Scientist: A glutamine on a target helix sits between two tryptophans of our nanobody. The target is a septum formation family protein from Curtobacterium, possibly just one domain of it.

The target sequence is: MGYNIQAPAQPLQFATTQAAPGEHAWNELAGGECLSPYTDAWAQTYTVVACSTAHAAQLTARIQVEAGAWPGPEDLAAQASQVCQTSQAIDTSAAASYGDVQVQGSYAPDQETWDRGNTFISCFATRSSGQPLTGSLAPDGD

The starting nanobody is: EVQLVESGGGLVQAGGSLRLSCVASGIIVEDFWLAWYRQPPGNERDWVATIDPDGTYYADSVKGRFTVSRDNAKNTLYLQMNSLEPEDTATYYCWDSWFNIWGQGTLVTVSS

Backbone model:
Amino acid sequence: MGYNIQAPAQPLQFATTQAAPGEHAWNELAGGECLSPYTDAWAQTYTVVACSTAHAAQLTARIQVEAGAWPGPEDLAAQASQVCQTSQAIDTSAAASYGDVQVQGSYAPDQETWDRGNTFISCFATRSSGQPLTGSLAPDGD
Amino acid sequence: EVQLVESGGGLVQAGGSLRLSCVASGIIVEDFWLAWYRQPPGNERDWVATIDPDGTYYADSVKGRFTVSRDNAKNTLYLQMNSLEPEDTATYYCWDSWFNIWGQGTLVTVSS
């Protein structure tokens, strides 16, 4: 459980535009934000930095899961592994020159989080060596 | 458990060809971002080619000479290397981005 699930009767608000540099809750990231520091895809908060500066990771894409009942954690894990490794979620050509870009994914781990509105798969890129990224690895959405 | 096992390396004269294989277990090559990297003697590891579900991509130094492909029935990734040059001498590695697994490598030596 990498997020805050205090007795919320209200849906979470999910961002529709990229967050400005600074501290943000995980649900305030819309996709494309560069992050430093970075621990994993399940953090409650992230520090957003400009992609032009050295950074530890990027939320490369936030992908809408098909509407319906919560698929469960095993199904969502499989969906994340499939979608986060494609050009829908990451510019694999740009990433390749680093030699060690690792892709990670997160999603609603339980029914409560799904019901509060986390119907997304969030795809992250980081380097397994701990060396920095520069520029964007977000998919070509021109 | 995820494993990648490379084979097909060897000694070849400049201008020659080799095909490298990477047999995967624990992942389905059709669905995964997989890549070939190479490490020349005494140098850092360099990206060579990538295959993902959407397409193939190549380093400028190998475009037109190398082709990455897969045989989904055999769960195997290939690197066809044509018009080999001495600077292609390296240990070639197969790599999986999702689990960050590397194979043991297969040595290619291109003699002039």

How do they meet?

Colleague: Every structure and binding effect here is a computed estimate, plausible perhaps, but not measured. That glutamine is the target's Q85, in a site combining helices, a loop and a strand running from V101 to G105. The binder's CDR1 lies against Q85, CDR2 reaches T86, S87 and S93, and CDR3 follows the strand.

Scientist: What does D96L do in the binder's CDR3?

Colleague: Predicted binding is reduced. D96 has no steady contact with the target, yet with leucine there the nanobody cannot be placed reliably. Contacts don't explain this; the aspartate may help shape its own loop. The starting design remains the current lead.

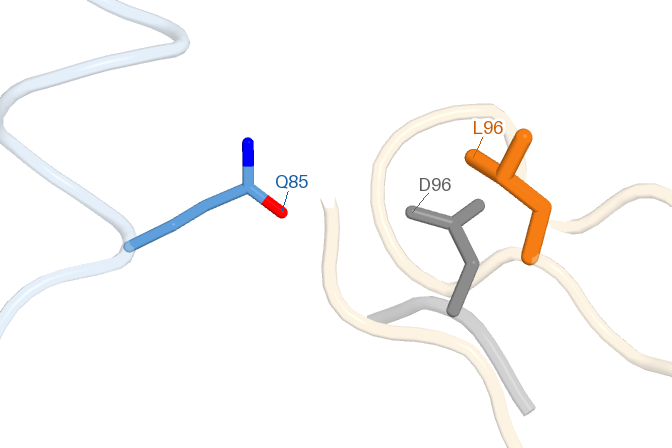
D96L is shown near the target's Q85, with the old side chain gray, the new one orange and the target blue. These views use one predicted model apiece and draw its polar contacts as dashes; only those that persist from model to model count as bonds in the text.

Scientist: And W98T, in the same loop?

Colleague: It is predicted to weaken binding greatly. The binder's W98 spans two parts of the target, touching A80, S81, C84 and Q85 on the helix and V103, Q104 and G105 on the strand. With threonine, no dependable pose emerges. Presumably so small a side chain cannot bridge that gap, and we keep tryptophan.

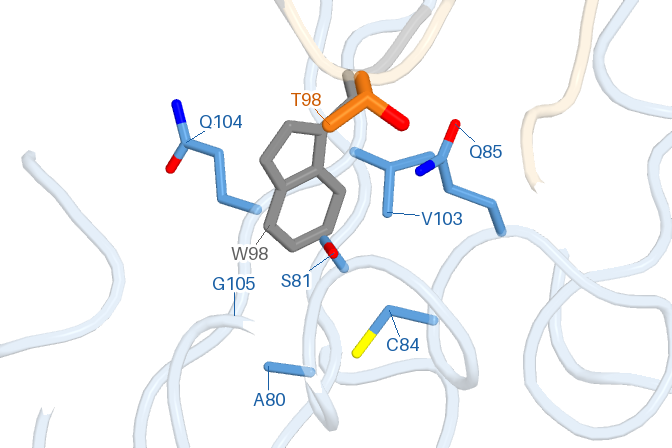
W98T is overlaid on the earlier pose, among target residues including A80, C84, Q85 and V103.

Scientist: What about W33F in CDR1 together with W98L?

Colleague: Predicted binding is sharply reduced, so neither is kept. The binder's W33 hydrogen-bonds through its backbone to the target's Q85 and rests against Q85, I90, T92, A95 and V103. Both replacements are hydrophobic but smaller, and the design's placement becomes uncertain. Hydrophobicity alone seems insufficient, though I can't divide the loss between them.

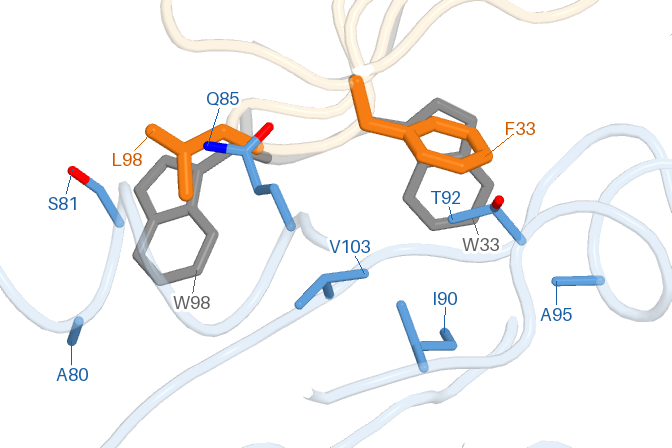
W33F and W98L are laid onto the earlier pose, with target residues including A80, Q85, I90 and V103.

Scientist: Suppose the binder takes D31V and S97D.

Colleague: That pair is predicted to weaken binding and is dropped. D31, in CDR1, only grazes the target's Q82 and Q85, whereas the binder's S97, in CDR3, hydrogen-bonds to the backbone of V101 and V103. The new pose is unreliable. Aspartate cannot donate a hydrogen bond as a hydroxyl does, which could matter, but valine may contribute too.

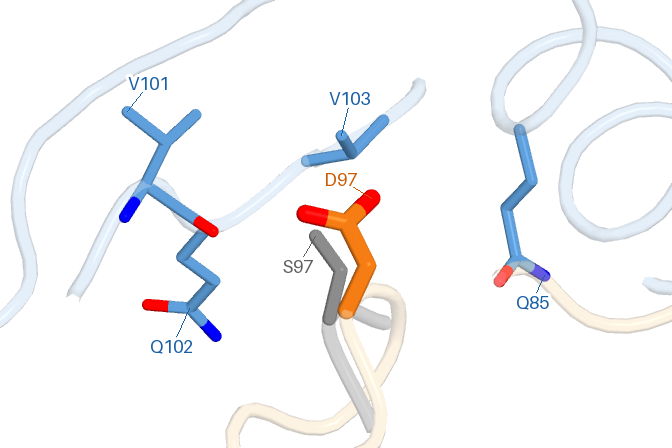
S97D is superimposed on the earlier pose beside the target's Q85, V101, Q102 and V103.

Scientist: How does a design with D54L and W95L fare?

Colleague: Its predicted binding is much reduced, and the current lead stays. In CDR2, D54 hydrogen-bonds to the side chain and backbone of the target's S87; in CDR3, W95 leans on the target's D100 and V101. Leucine offers neither those polar bonds nor a broad ring, so either loss might explain why no trustworthy complex appears.

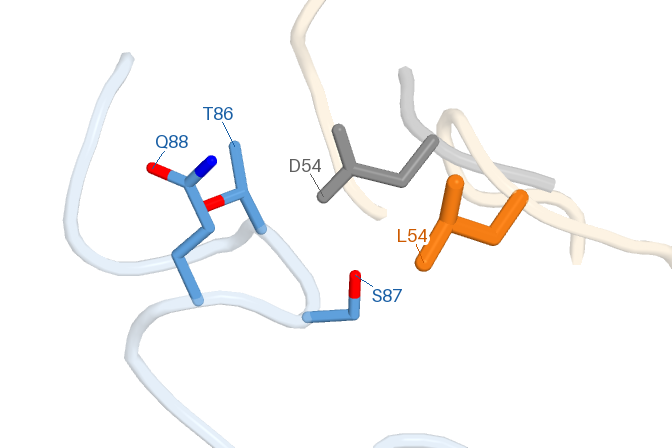
D54L appears beside the target's T86, S87 and Q88.

Scientist: And pairing W95L with W33N?

Colleague: This is also predicted to weaken binding severely, so it is set aside. It removes the binder's ring beside the target's I90 and V103 and the one beside D100 and V101, leaving the pose unresolved. Both designs containing W95L carry another mutation, so its own cost is unknown.

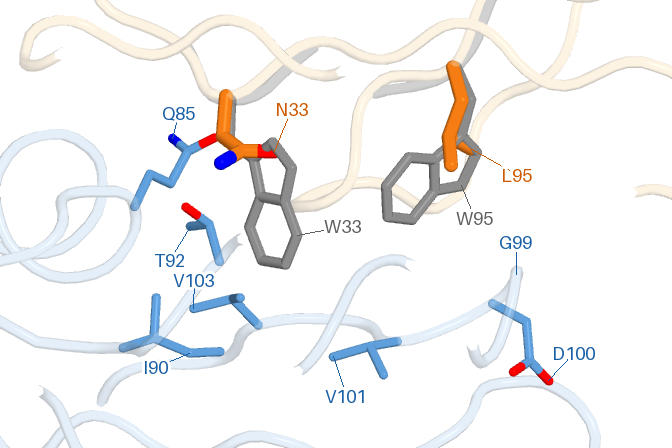
W33N and W95L are overlaid on the earlier pose, near target residues including Q85, I90, D100 and V101.

Scientist: What happens with the binder's S97G alone?

Colleague: Predicted binding is reduced, and serine stays. Glycine removes the hydroxyl that bonds to the target's backbone at V101 and V103, and the nanobody no longer settles convincingly. Glycine may also loosen the loop, but a need for that hydroxyl would fit both this design and the one containing S97D.

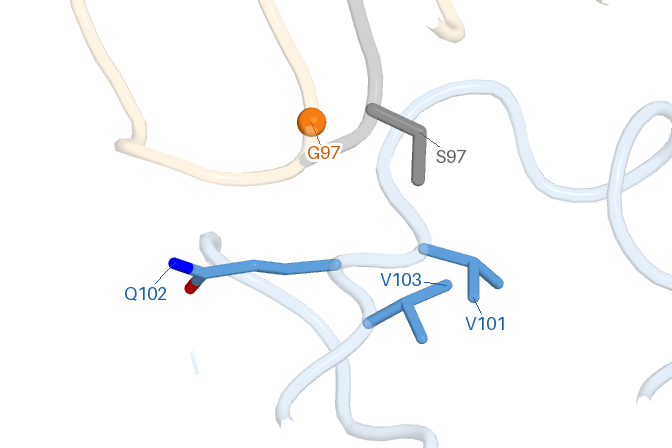
S97G is shown against the target's V101, Q102 and V103.

Scientist: What does D52N do in CDR2?

Colleague: Predicted binding is improved, making this the current lead. The binder's D52 brushes the target's Q85 and T92, and N52 just as lightly meets T92 and A96, while the binder's D54 gains a hydrogen bond to T92. Swapping a carboxylate for a similarly sized neutral amide may ease repulsion within the loop and let it settle.

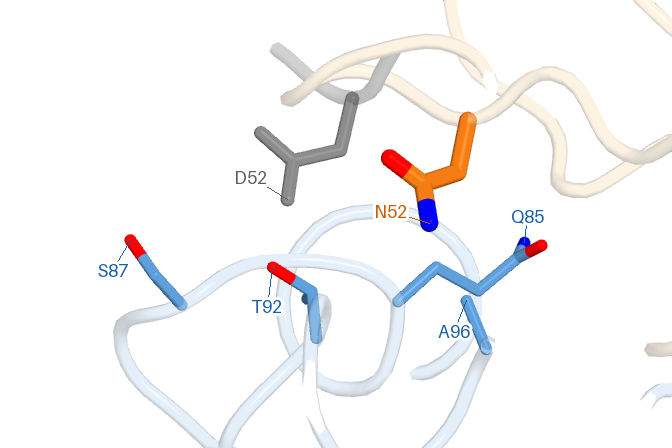
D52N is shown with the target's Q85, S87, T92 and A96.

Scientist: And adding G55N and Y57N to that loop?

Colleague: Together they are predicted to strengthen binding, and both join D52N in the current lead. G55 has no lasting contact, but N55 hydrogen-bonds to the target's T92 and the backbone of S93. Y57 rests on the target's S93 and A96, whereas N57 stays against A96 and bonds to the target's backbone at A96 and S97. The binder's N52 also gains a bond to the backbone of T92. Short amides, which both donate and accept hydrogen bonds, seem to suit this helix, though the credit belongs to the pair.

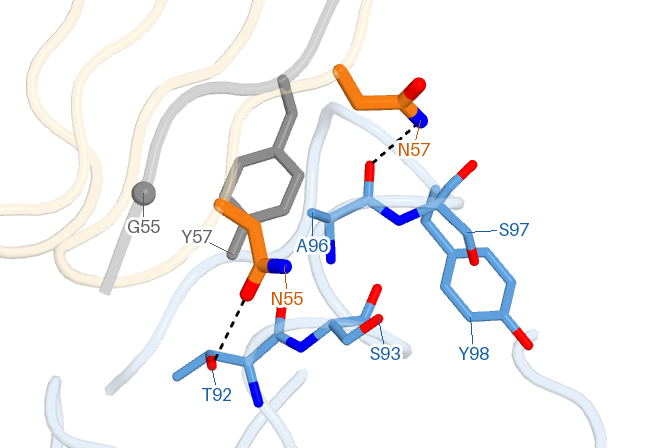
G55N and Y57N appear alongside the target's T92, S93, A96, S97 and Y98.

Scientist: Back in CDR1, what about W33I?

Colleague: Predicted binding is reduced, so W33 stays. Isoleucine keeps the contact with the target's Q85 and the hydrogen bond from its own backbone. It loses tryptophan's bond to the backbone of Q85 and its reach to I90, T92, A95, V101 and V103. Framework contacts shift too, and the binder's N52 loses its bond to T92. The indole's size and NH probably both help, consistent with the designs containing phenylalanine or asparagine here.

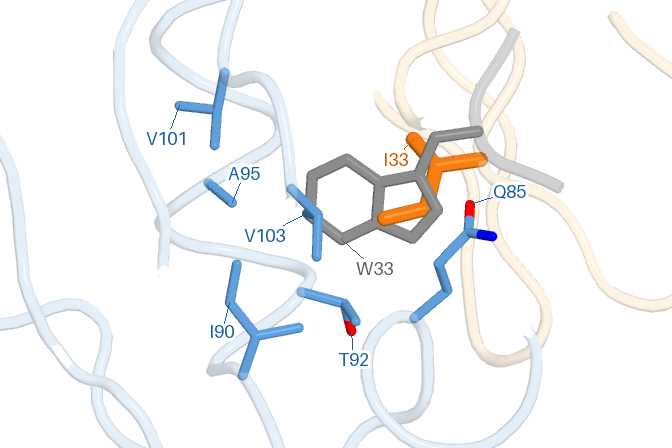
W33I is shown among the target's Q85, I90, T92, A95, V101 and V103.

Scientist: How does the binder respond to W98M?

Colleague: Methionine is predicted to weaken binding greatly and is not kept. Where tryptophan joins the target's helix around C84 to its strand around V103, this design has no credible pose. Alongside threonine and, less cleanly, leucine, it suggests a need for a broad, rigid ring that a flexible chain cannot meet.

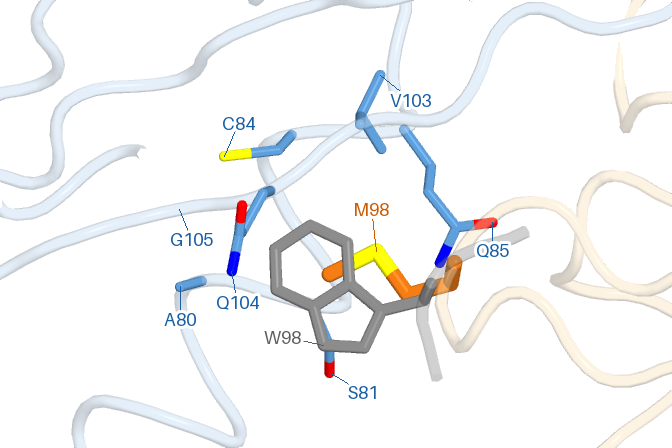
W98M is shown with target residues including A80, C84, Q85, V103 and G105.

Scientist: And N55S in CDR2?

Colleague: Predicted binding is reduced, so we retain N55. Serine merely skims the target's T92, giving up asparagine's bonds to T92 and S93. The binder's W47, T50 and N52 also lose bonds to the target's backbone, although Y37 gains some at G99 and D100. Serine is polar but probably too short to hold the same arrangement.

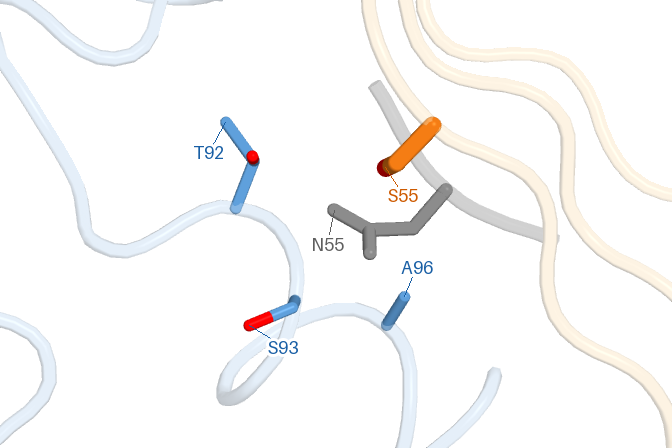
N55S appears next to the target's T92, S93 and A96.

Scientist: What about P53V, nearby?

Colleague: It is predicted to strengthen binding and enters the current lead. Proline and valine both scarcely touch the target's Q85, and the binder's N55 actually loses its bond to the backbone of S93, so contacts don't account for the gain. Releasing proline's backbone constraint might help the loop.

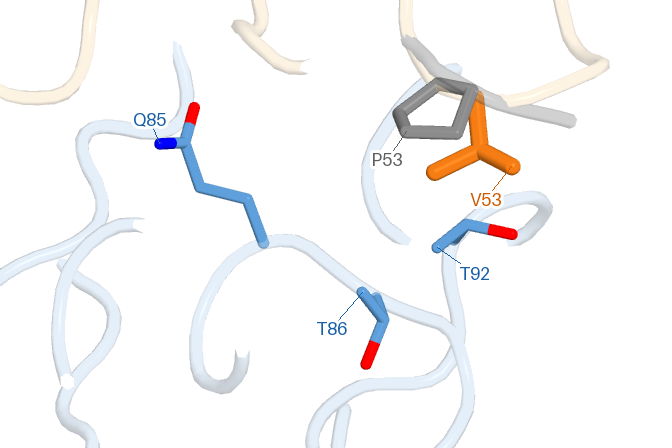
P53V is shown near the target's Q85, T86 and T92.

Scientist: Suppose we combine D31Y in CDR1 with N100R in CDR3.

Colleague: Predicted binding is reduced, and neither is carried forward. Position 31 only grazes the target's Q85 either way. Arginine keeps asparagine's contact with Q102 and adds Q104, but the binder's S97, now resting against Q102, loses its hydrogen bonds to V101 and Q102. The longer side chain may disturb the pairing with the target's strand.

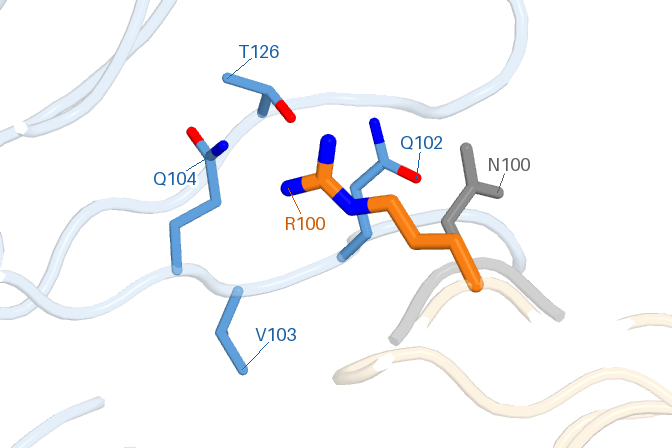
N100R appears with the target's Q102, V103, Q104 and T126.

Scientist: What do N52S and N57Y do in CDR2?

Colleague: They are predicted to weaken binding markedly, so both asparagines stay. S52 loses the bond to the backbone of the target's T92. Y57 lies against S93 and A96 without asparagine's bond to the A96 backbone. Even the binder's unmutated N55 lets go of T92 and S93, suggesting that these amides work as a network, though neither mutation is isolated here.

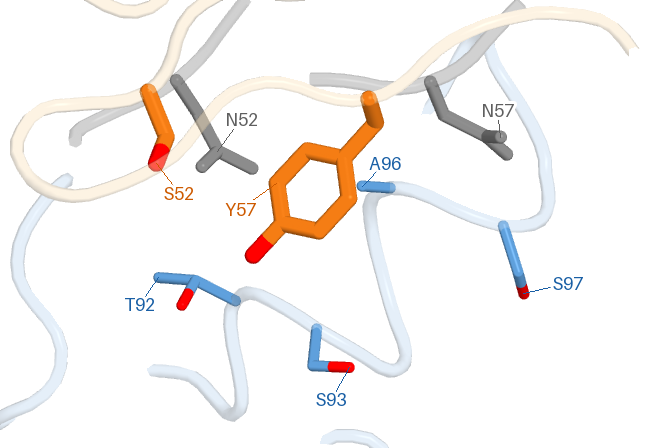
N52S and N57Y are shown beside the target's T92, S93, A96 and S97.

Scientist: And the binder's D31Y by itself?

Colleague: Predicted binding is essentially unchanged, and the current lead stands. Aspartate brushes the target's Q85 and tyrosine brushes Q82 and Q85, while the binder's N55 regains its bond to the S93 backbone. This points to N100R as the likely liability in the earlier pair.

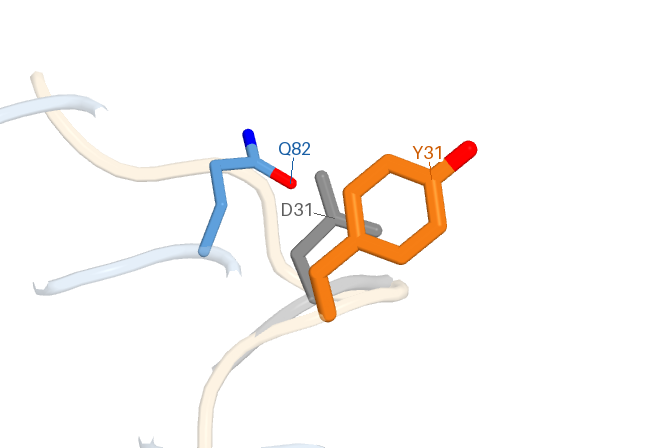
D31Y is shown near the target's Q82.

Scientist: Which design comes out best overall?

Colleague: The one carrying D52N, P53V, G55N and Y57N, all in CDR2. Its predicted binding is greatly improved over the start, and its interface is modelled with confidence.

Its sequence is: EVQLVESGGGLVQAGGSLRLSCVASGIIVEDFWLAWYRQPPGNERDWVATINVDNTNYADSVKGRFTVSRDNAKNTLYLQMNSLEPEDTATYYCWDSWFNIWGQGTLVTVSS

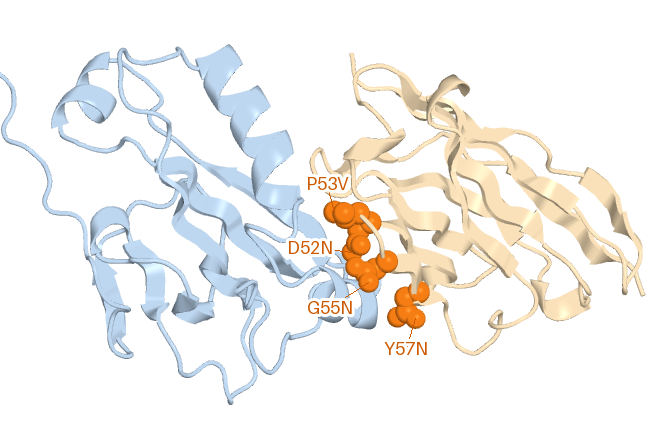
The final complex shows the target in pale blue and the binder in pale orange, with side chains that differ from the start as orange spheres.

Scientist: So what does this target want from a binder?

Colleague: The predictions favor tryptophans at binder positions 33 and 98, flanking the target's Q85 and reaching V103. They favor serine at binder position 97, bonding to the target's strand, with W95 and N100 alongside, although neither of those is varied alone. In CDR2 they favor asparagines at 52, 55 and 57, hydrogen-bonding along the target's helix from T92 to A96, and valine over proline at 53. Binder position 31 tolerates tyrosine.

They argue against shrinking W33 or W98, removing the hydroxyl at 97, shortening N55 and, probably, putting arginine at 100. They also caution against treating the binder's D96 as expendable just because it lacks a steady contact with the target.